# Mutating a minibinder against a Kiloniella PAS domain-containing protein

The target is a PAS domain-containing protein from Kiloniella.

Target sequence: MFELKHPRNKIYDERFLDKCDPKITAFYHEYCVRKLGRTMPGRKDFDPLDLKRFLSGIILVEKDRKTGELFYRLVGTEAVEIRKKDPTGKRVKEHFYGDSWEEVEENYRYVCECKSFIYDHTVDGDRIGKFFHEEILFLPLSDDDDFVNIILLYSVKSLNSSE

Starting binder sequence: MSEEERQEMAKRIGKAIKEEYEEIVKTGDKEEKKELEELLAILKKILPDMPGLQKLVEELQKELKKLQ

In silico complex, binder last:
């Protein structure tokens, strides 16, 4: 059993669908239909033309099969805006967006080892400002239905309701 | 991904972005223009091994900037 040390604001089962932004639901559906009987879809199952409406919030992280190191391969324009930098091509360990490396590393390790998603939500402005919240879906991809070689993230930023 | 798969993807993508650009020129739709600009920026990051498509992407980025 995987030991979760940093579960705050995270949901690891489909109950997230009861509360998430409709864009997160839509993206999760696109992921699920591409499994085609496998545990995980692969990179070739995702065509940027088919996902055009989601691209601004997409982040691709590649895991090196030999070293296990994580690299940003793509950071969408809205995700860059949230993070205030474009870490494309950089190591995740040195350029991650999050409270601590321990938490960020645990998220990626969980997705890779359990071959399962994480829904993560920020309920206040700790990382994104007090007027916004962010929802992030972490999804594993695999070319061989075993080794997770890509972690596909989808990030949604919403303005908090004014009162 | 095999070289054949990359070339086939590049052909399909190239056709689609050209057609979308031509439609934006006809309609002046600013939301579609914004979406194509985002798609082109993303494609530029993920297609370094497809020089023919890269050249087209860069050309369309320039042409879209002229549309105001």
């Amino acid at each position: 059993m995987f030991e979760l040390k940093h579960p705050r604001n995270k949901i690891y089962d489909e109950r997230f669908l009861d509360k998430c932004d409709p864009k997160i639901t839509a993206f999760y559906h696109e992921y699920c239909v591409r499994k085609l009987g496998r545990t995980m879809p692969g990179r070739k199952d995702f065509d940027p033309l088919d996902l055009k409406r989601f691209l601004s919030g997409i982040i691709l992280v590649e895991k090196d099969r030999k070293t296990g190191e994580l690299f940003y391969r793509l950071v969408g324009t809205e995700a860059v805006e949230i993070r205030k930098k474009d870490p494309t091509g950089k190591r995740v360990k040195e350029h991650f967006y999050g409270d601590s490396w321990e938490e960020v590393e645990e998220n990626y390790r969980y997705v890779c080892e359990c071959k399962s998603f994480i829904y993560d939500h920020t309920v206040d402005g700790d990382r994104i400002g007090k007027f916004f919240h962010e929802e992030i879906l972490f999804l594993p991809l695999s070319d061989d239905d075993d080794f997770v070689n890509i972690i596909l993230l989808y990030s949604v930023k919403s303005l908090n309701s004014s009162e | 991904m095999s070289e054949e798969e990359r070339q086939e993807m590049a052909k399909r993508i190239g056709k689609a972005i050209k057609e979308e650009y031509e439609e934006i020129v006809k309609t002046g739709d600013k939301e579609e223009k914004k979406e194509l600009e985002e798609l082109l920026a993303i494609l530029k990051k993920i297609l370094p091994d497809m020089p023919g498509l890269q050249k087209l992407v860069e050309e369309l980025q320039k042409e879209l900037k002229k549309l105001q």

All structures and effects on binding described here come from a structure prediction model, and none has been measured in a laboratory.

## Step 1: I13→V

What happens when I13→V shortens a hydrophobic side chain in the binder's first helix?

Result: The mutation is predicted to be neutral. Valine rests against target L49 just as isoleucine does, so the extra carbon seems dispensable. The starting design remains the running best.

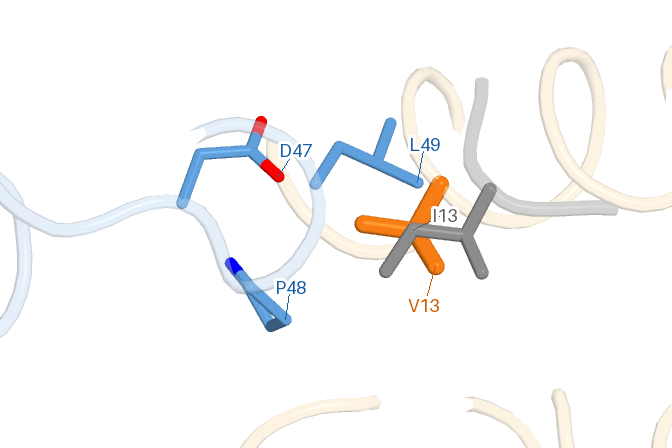
I13→V near target D47, P48 and L49, with the old side chain in gray, the new one in orange and target residues in blue. In every panel, a dashed line is a polar contact in that particular model; a bond that most other predictions lack is treated as absent in the text.

## Step 2: R12→E

How does the binder respond to R12→E, a charge reversal in helix 1?

Result: Predicted binding is weaker, and the mutation is dropped. Binder R12 forms a salt bridge with target D47. The variant cannot be placed confidently, but glutamate would presumably turn that attraction into repulsion.

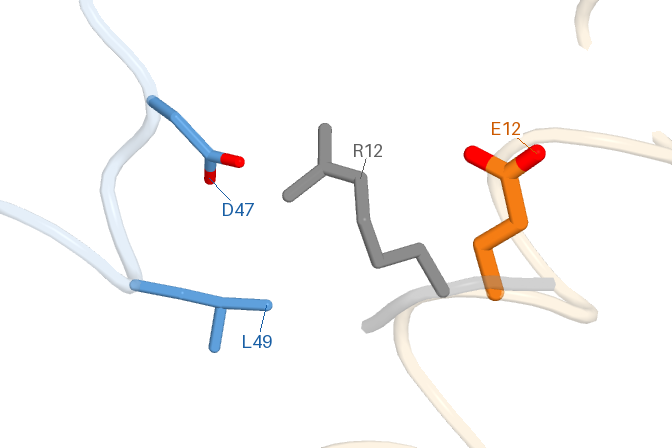
R12→E beside target D47 and L49.

## Step 3: R12→T + E38→S + I46→M

What if R12→T in helix 1 is combined with E38→S + I46→M in helix 2?

Result: The predicted effect is negative, so none is kept. Binder E38 and I46 only graze the target beforehand, whereas R12 pairs with target D47. Losing that charge is a plausible cause, although the variant has no reliable pose and the mutations cannot be judged separately.

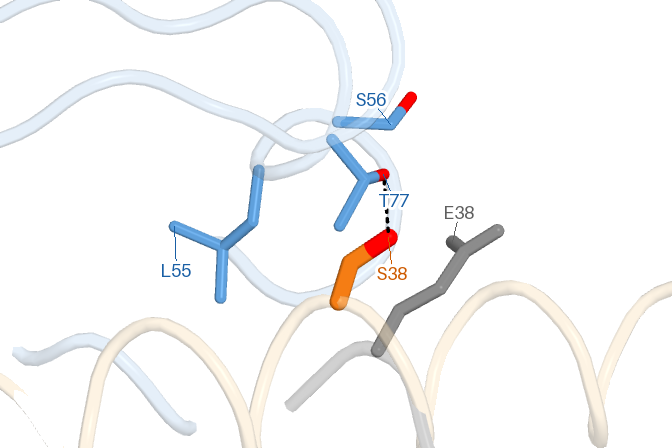
E38→S with target L55, S56 and T77.

## Step 4: I42→F

What does an aromatic ring do in helix 2, introduced by I42→F?

Result: Predicted binding is stronger, and this variant becomes the running best. Isoleucine lies against target L55 and L74; phenylalanine keeps both and also reaches P48. The larger ring probably covers this hydrophobic patch more fully. Nearby, binder L39 now meets target P48, and binder K45 gains a hydrogen bond to target T88.

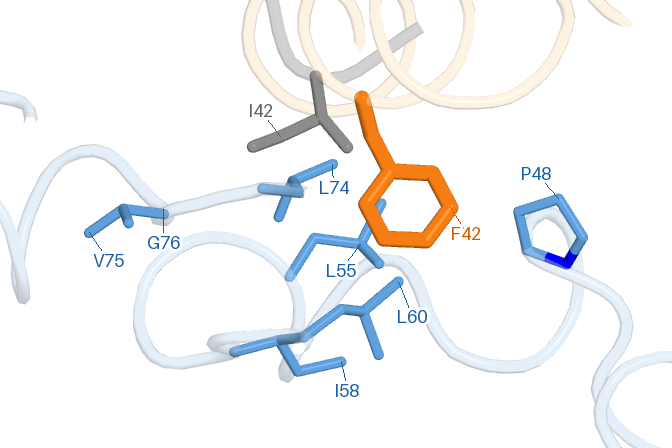
I42→F among target residues including P48, L55 and L74.

## Step 5: L43→W

And what does a ring do one position along, with L43→W?

Result: The mutation is predicted to be deleterious, so leucine stays. Binder L43 sits against target P48, and with tryptophan no dependable complex emerges. The space beside that proline may be too small for an indole.

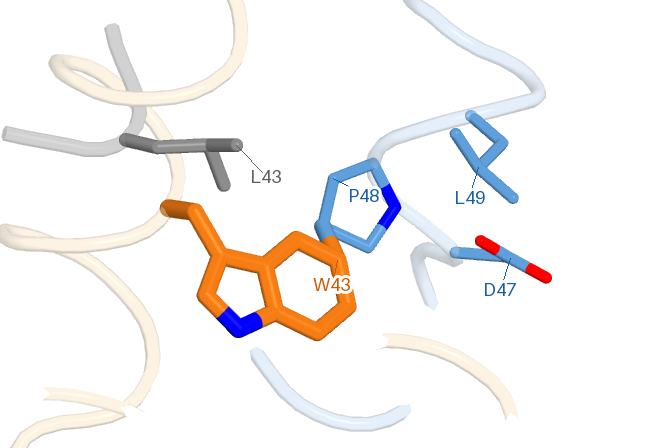
L43→W next to target D47, P48 and L49.

## Step 6: M1→P + R6→Y + K45→A

What follows from M1→P + R6→Y + K45→A, which alter the binder's N-terminus and both helices?

Result: The set is predicted to be neutral and is not carried forward. Alanine at 45 keeps a backbone hydrogen bond to target R73, but gives up lysine's salt bridge with target D86 and its contacts with L74, V75 and T88. Binder position 1 loses touch with target K44, and neither residue at position 6 makes a steady contact.

Meanwhile, binder I13, F42 and D49 gain contacts with target P48, L51 and R43, respectively. These gains may offset the losses, or the lysine may matter less than its contacts suggest.

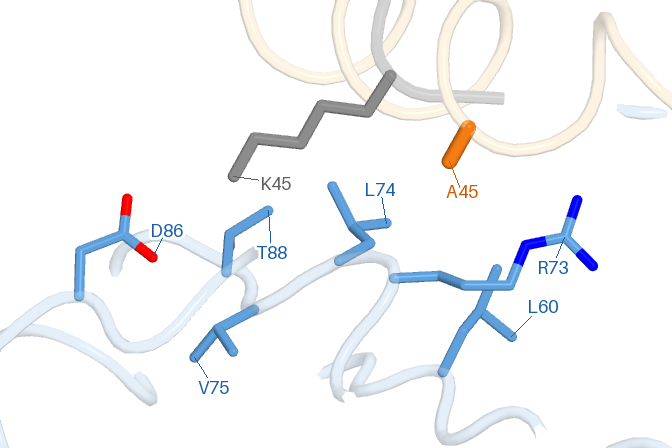
K45→A with target residues including R73, L74, D86 and T88.

## Step 7: E38→M + F42→L + I46→R

How does helix 2 fare with E38→M + F42→L + I46→R along one face?

Result: Predicted binding is far weaker, and the running best stands. The variant has no trustworthy pose, so any explanation is an inference from the old contacts. Methionine cannot reproduce the hydrogen bonds that binder E38 now makes with target T77, leucine offers less surface to target P48, L55 and L74, and arginine brings positive charge near target R43 and R73. Any of these could contribute.

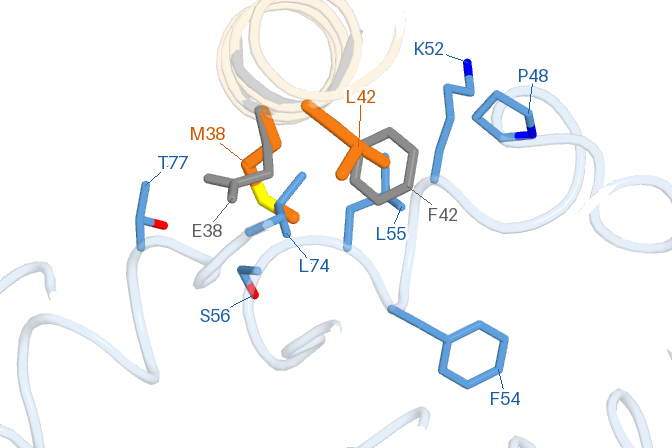
E38→M and F42→L laid onto the earlier design's pose, near target P48, L55, L74 and T77.

## Step 8: I13→R

What if I13→R puts a long, charged side chain into helix 1?

Result: The predicted effect is negative, and isoleucine is retained. Where this variant sits is uncertain. Isoleucine and valine both lie against target L49, which suggests that the site suits a compact, nonpolar group better than a charge that needs water around it.

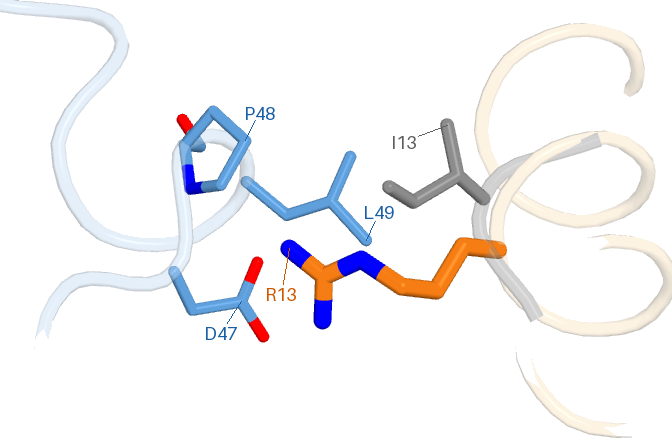
I13→R overlaid on the earlier design's pose, with target D47, P48 and L49.

## Step 9: E38→P

What does E38→P do in helix 2?

Result: It is predicted to be deleterious and is set aside. Binder E38 lies along target L55, S56 and T77, hydrogen bonding to the backbone and side chain of T77. No clear binding mode emerges for proline, which lacks the carboxylate and may also distort the helix.

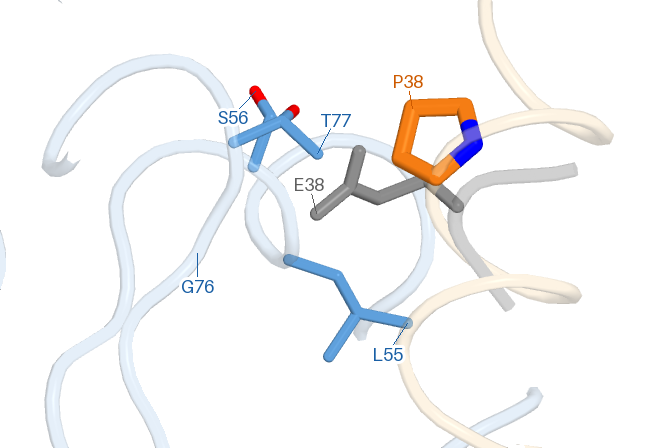
E38→P beside target L55, S56, G76 and T77.

## Step 10: E38→F

How does the same position respond to a large hydrophobic residue, E38→F?

Result: Predicted binding is weaker, so glutamate stays. The variant's placement is unresolved. Phenylalanine fits a helix more readily than proline, so the loss they share, hydrogen bonding to target T77, is a likely explanation for both.

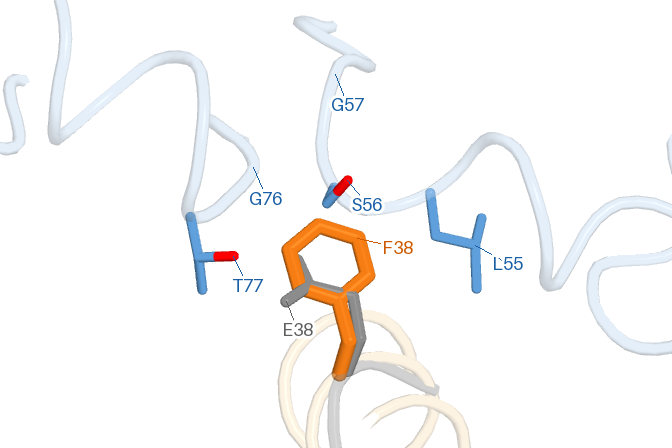
E38→F laid onto the earlier design's pose, near target L55, S56 and T77.

## Step 11: M1→Q + R12→M + K45→L

What happens when M1→Q + R12→M + K45→L changes the N-terminus and removes a positive charge from each helix?

Result: The predicted effect is negative, and the set is discarded. No reliable pose is found, but the new side chains cannot form the salt bridges to target D47 and D86. Since losing binder K45 is tolerated in step 6, suspicion falls on R12→M, though this step does not isolate it.

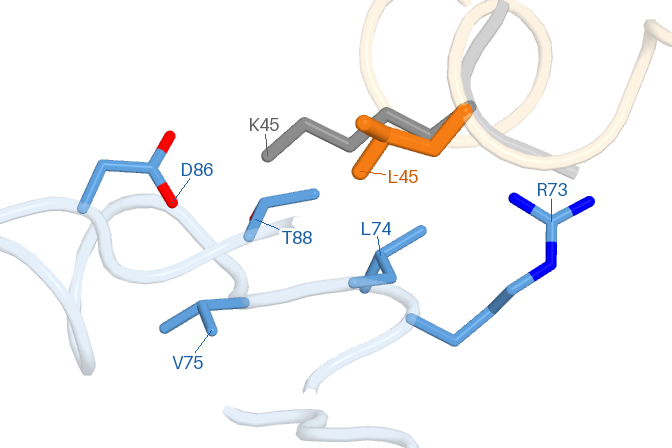
K45→L superimposed on the earlier design's pose, with target R73, L74, V75, D86 and T88.

## Step 12: R12→Y

What about R12→Y alone, which offers a large, polar but uncharged side chain?

Result: The mutation is predicted to be deleterious, and arginine remains. The model cannot settle on an arrangement for this complex. Glutamate, threonine, methionine and tyrosine at binder position 12 all appear in variants with weaker predicted binding, pointing to a need for positive charge opposite target D47.

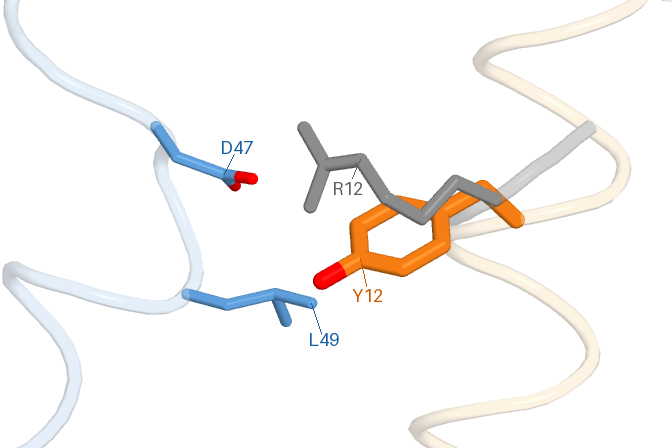
R12→Y near target D47 and L49.

## Step 13: I13→V + E20→M + I46→W

What comes of pairing I13→V + E20→M in helix 1 with I46→W in helix 2?

Result: Predicted binding is far stronger, and all three mutations enter the running best. Binder I46 only brushes the target, whereas tryptophan nestles among target R43, F46, P48, L60, L141 and L152 and makes a backbone hydrogen bond to R43. Binder V13 touches target P48 as well as L49. Binder M20 still leans on target K52, without the former salt bridge. Elsewhere, binder R6 replaces M1 against target K44.

Filling a largely hydrophobic pocket with the broad indole is the most plausible explanation, especially as I13→V alone is neutral in step 1. Still, the outcome belongs to the combination.

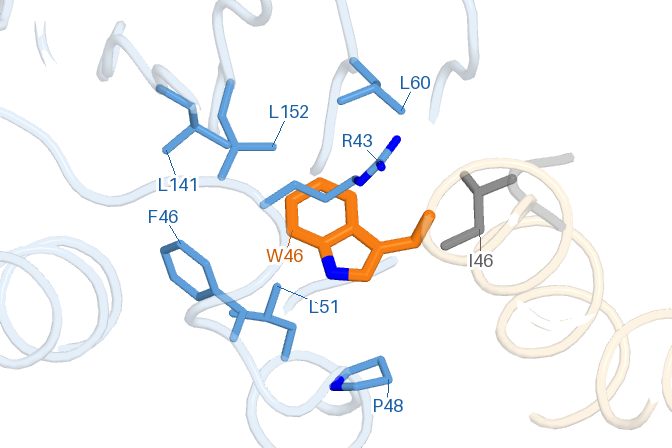
I46→W among target R43, F46, P48, L51, L60, L141 and L152.

## Step 14: A16→S

What does A16→S change by adding a hydroxyl to helix 1?

Result: Predicted binding is about the same, so alanine is kept. Both small side chains touch target L49, and the hydroxyl finds no new partner on the target.

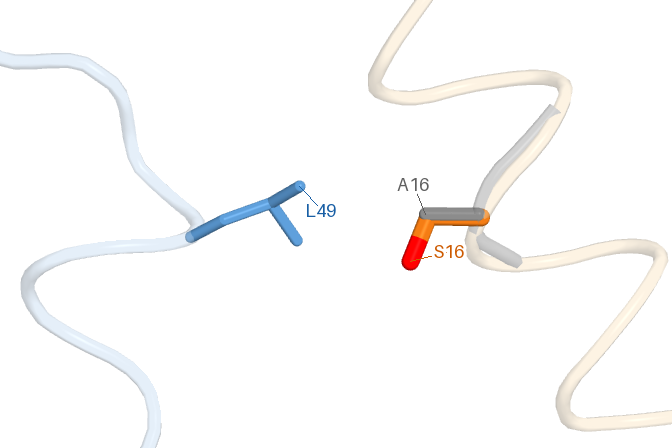
A16→S beside target L49.

## Step 15: R6→Y

How does R6→Y, early in helix 1, behave on its own?

Result: The predicted effect is positive, and tyrosine joins the running best. Binder R6 sits close to the like charge of target K44. Tyrosine keeps that packing without the charge and hydrogen bonds to target R43, which also gains a salt bridge with binder D49.

Relief of repulsion and the new polar contacts probably both help. In step 6, position 6 has no steady contact with the target, which may explain why the same mutation brings no evident gain there.

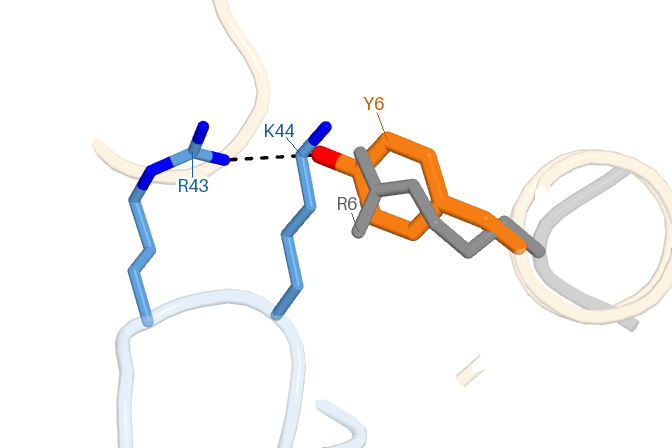
R6→Y with target R43 and K44.

## Step 16: L47→M

What is the effect of L47→M, in the loop after helix 2?

Result: The mutation is predicted to be beneficial and is carried forward. Leucine only skims target R43 and P48, while methionine settles onto P48, perhaps because its unbranched chain bends more easily to fit. Binder M9 also gains contact with target F46.

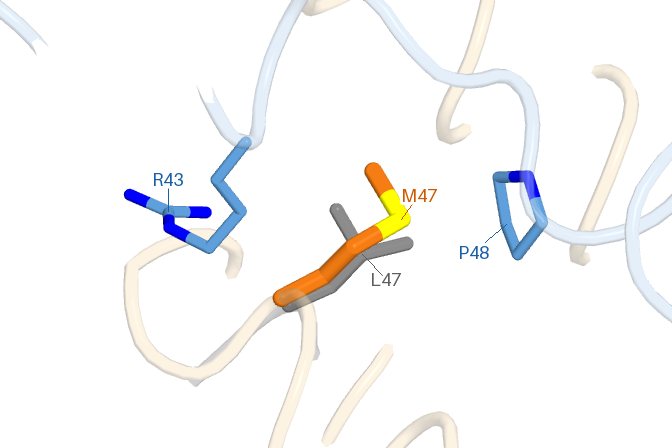
L47→M near target R43 and P48.

## Step 17: F42→I

With its neighbours changed, what happens if F42→I restores the starting residue in helix 2?

Result: Predicted binding is far weaker, so phenylalanine stays. The ring contacts target P48, L51 and L55, whereas isoleucine contacts target L55, I58 and L74. Binder M9 and V13 also lose target P48, and binder E38 loses its hydrogen bond to the backbone of target T77. New contacts from binder L39 and W46 apparently do not compensate. Together with step 4, this suggests that the ring helps seat both helices around target P48.

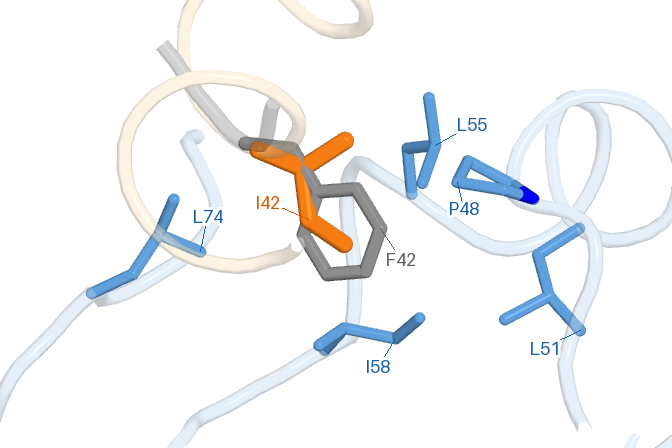
F42→I among target P48, L51, L55, I58 and L74.

## The overall best: R6→Y + I13→V + E20→M + I42→F + I46→W + L47→M

The design from step 16 ranks highest, with far stronger predicted binding than the start and a confidently modelled interface.

Its sequence: MSEEEYQEMAKRVGKAIKEMYEEIVKTGDKEEKKELEELLAFLKKWMPDMPGLQKLVEELQKELKKLQ

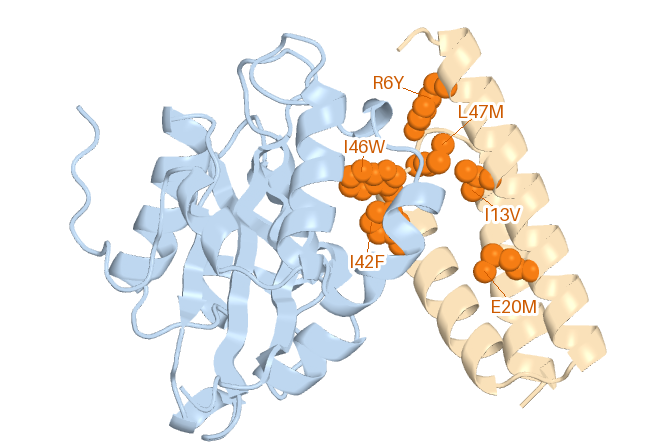
The whole final complex, with the target in pale blue, the binder in pale orange and side chains that differ from the start as orange spheres.

## What does this target want from a binder?

The predictions favor hydrophobic packing around target P48. Binder F42 covers target P48, L51 and L55 and is supported by single mutations in both directions. Binder W46 fills the pocket lined by target F46, L60, L141 and L152, although it is tested only in combination. Around these rings, the favored binder residues are leucine at 43, methionine at 47, valine or isoleucine at 13, and alanine or serine at 16.

For polar contacts, the predictions favor binder R12 opposite target D47, binder E38 at target T77, and an uncharged tyrosine at binder position 6 beside target R43 and K44. The salt bridges from binder E20 and K45 appear dispensable, at least alongside other mutations.

In the binder, the predictions argue against removing the positive charge at 12, placing arginine at 13, swapping E38 for proline or phenylalanine, giving up the ring at 42, or putting tryptophan at 43. Extra bulk seems to pay only where the target has room to receive it.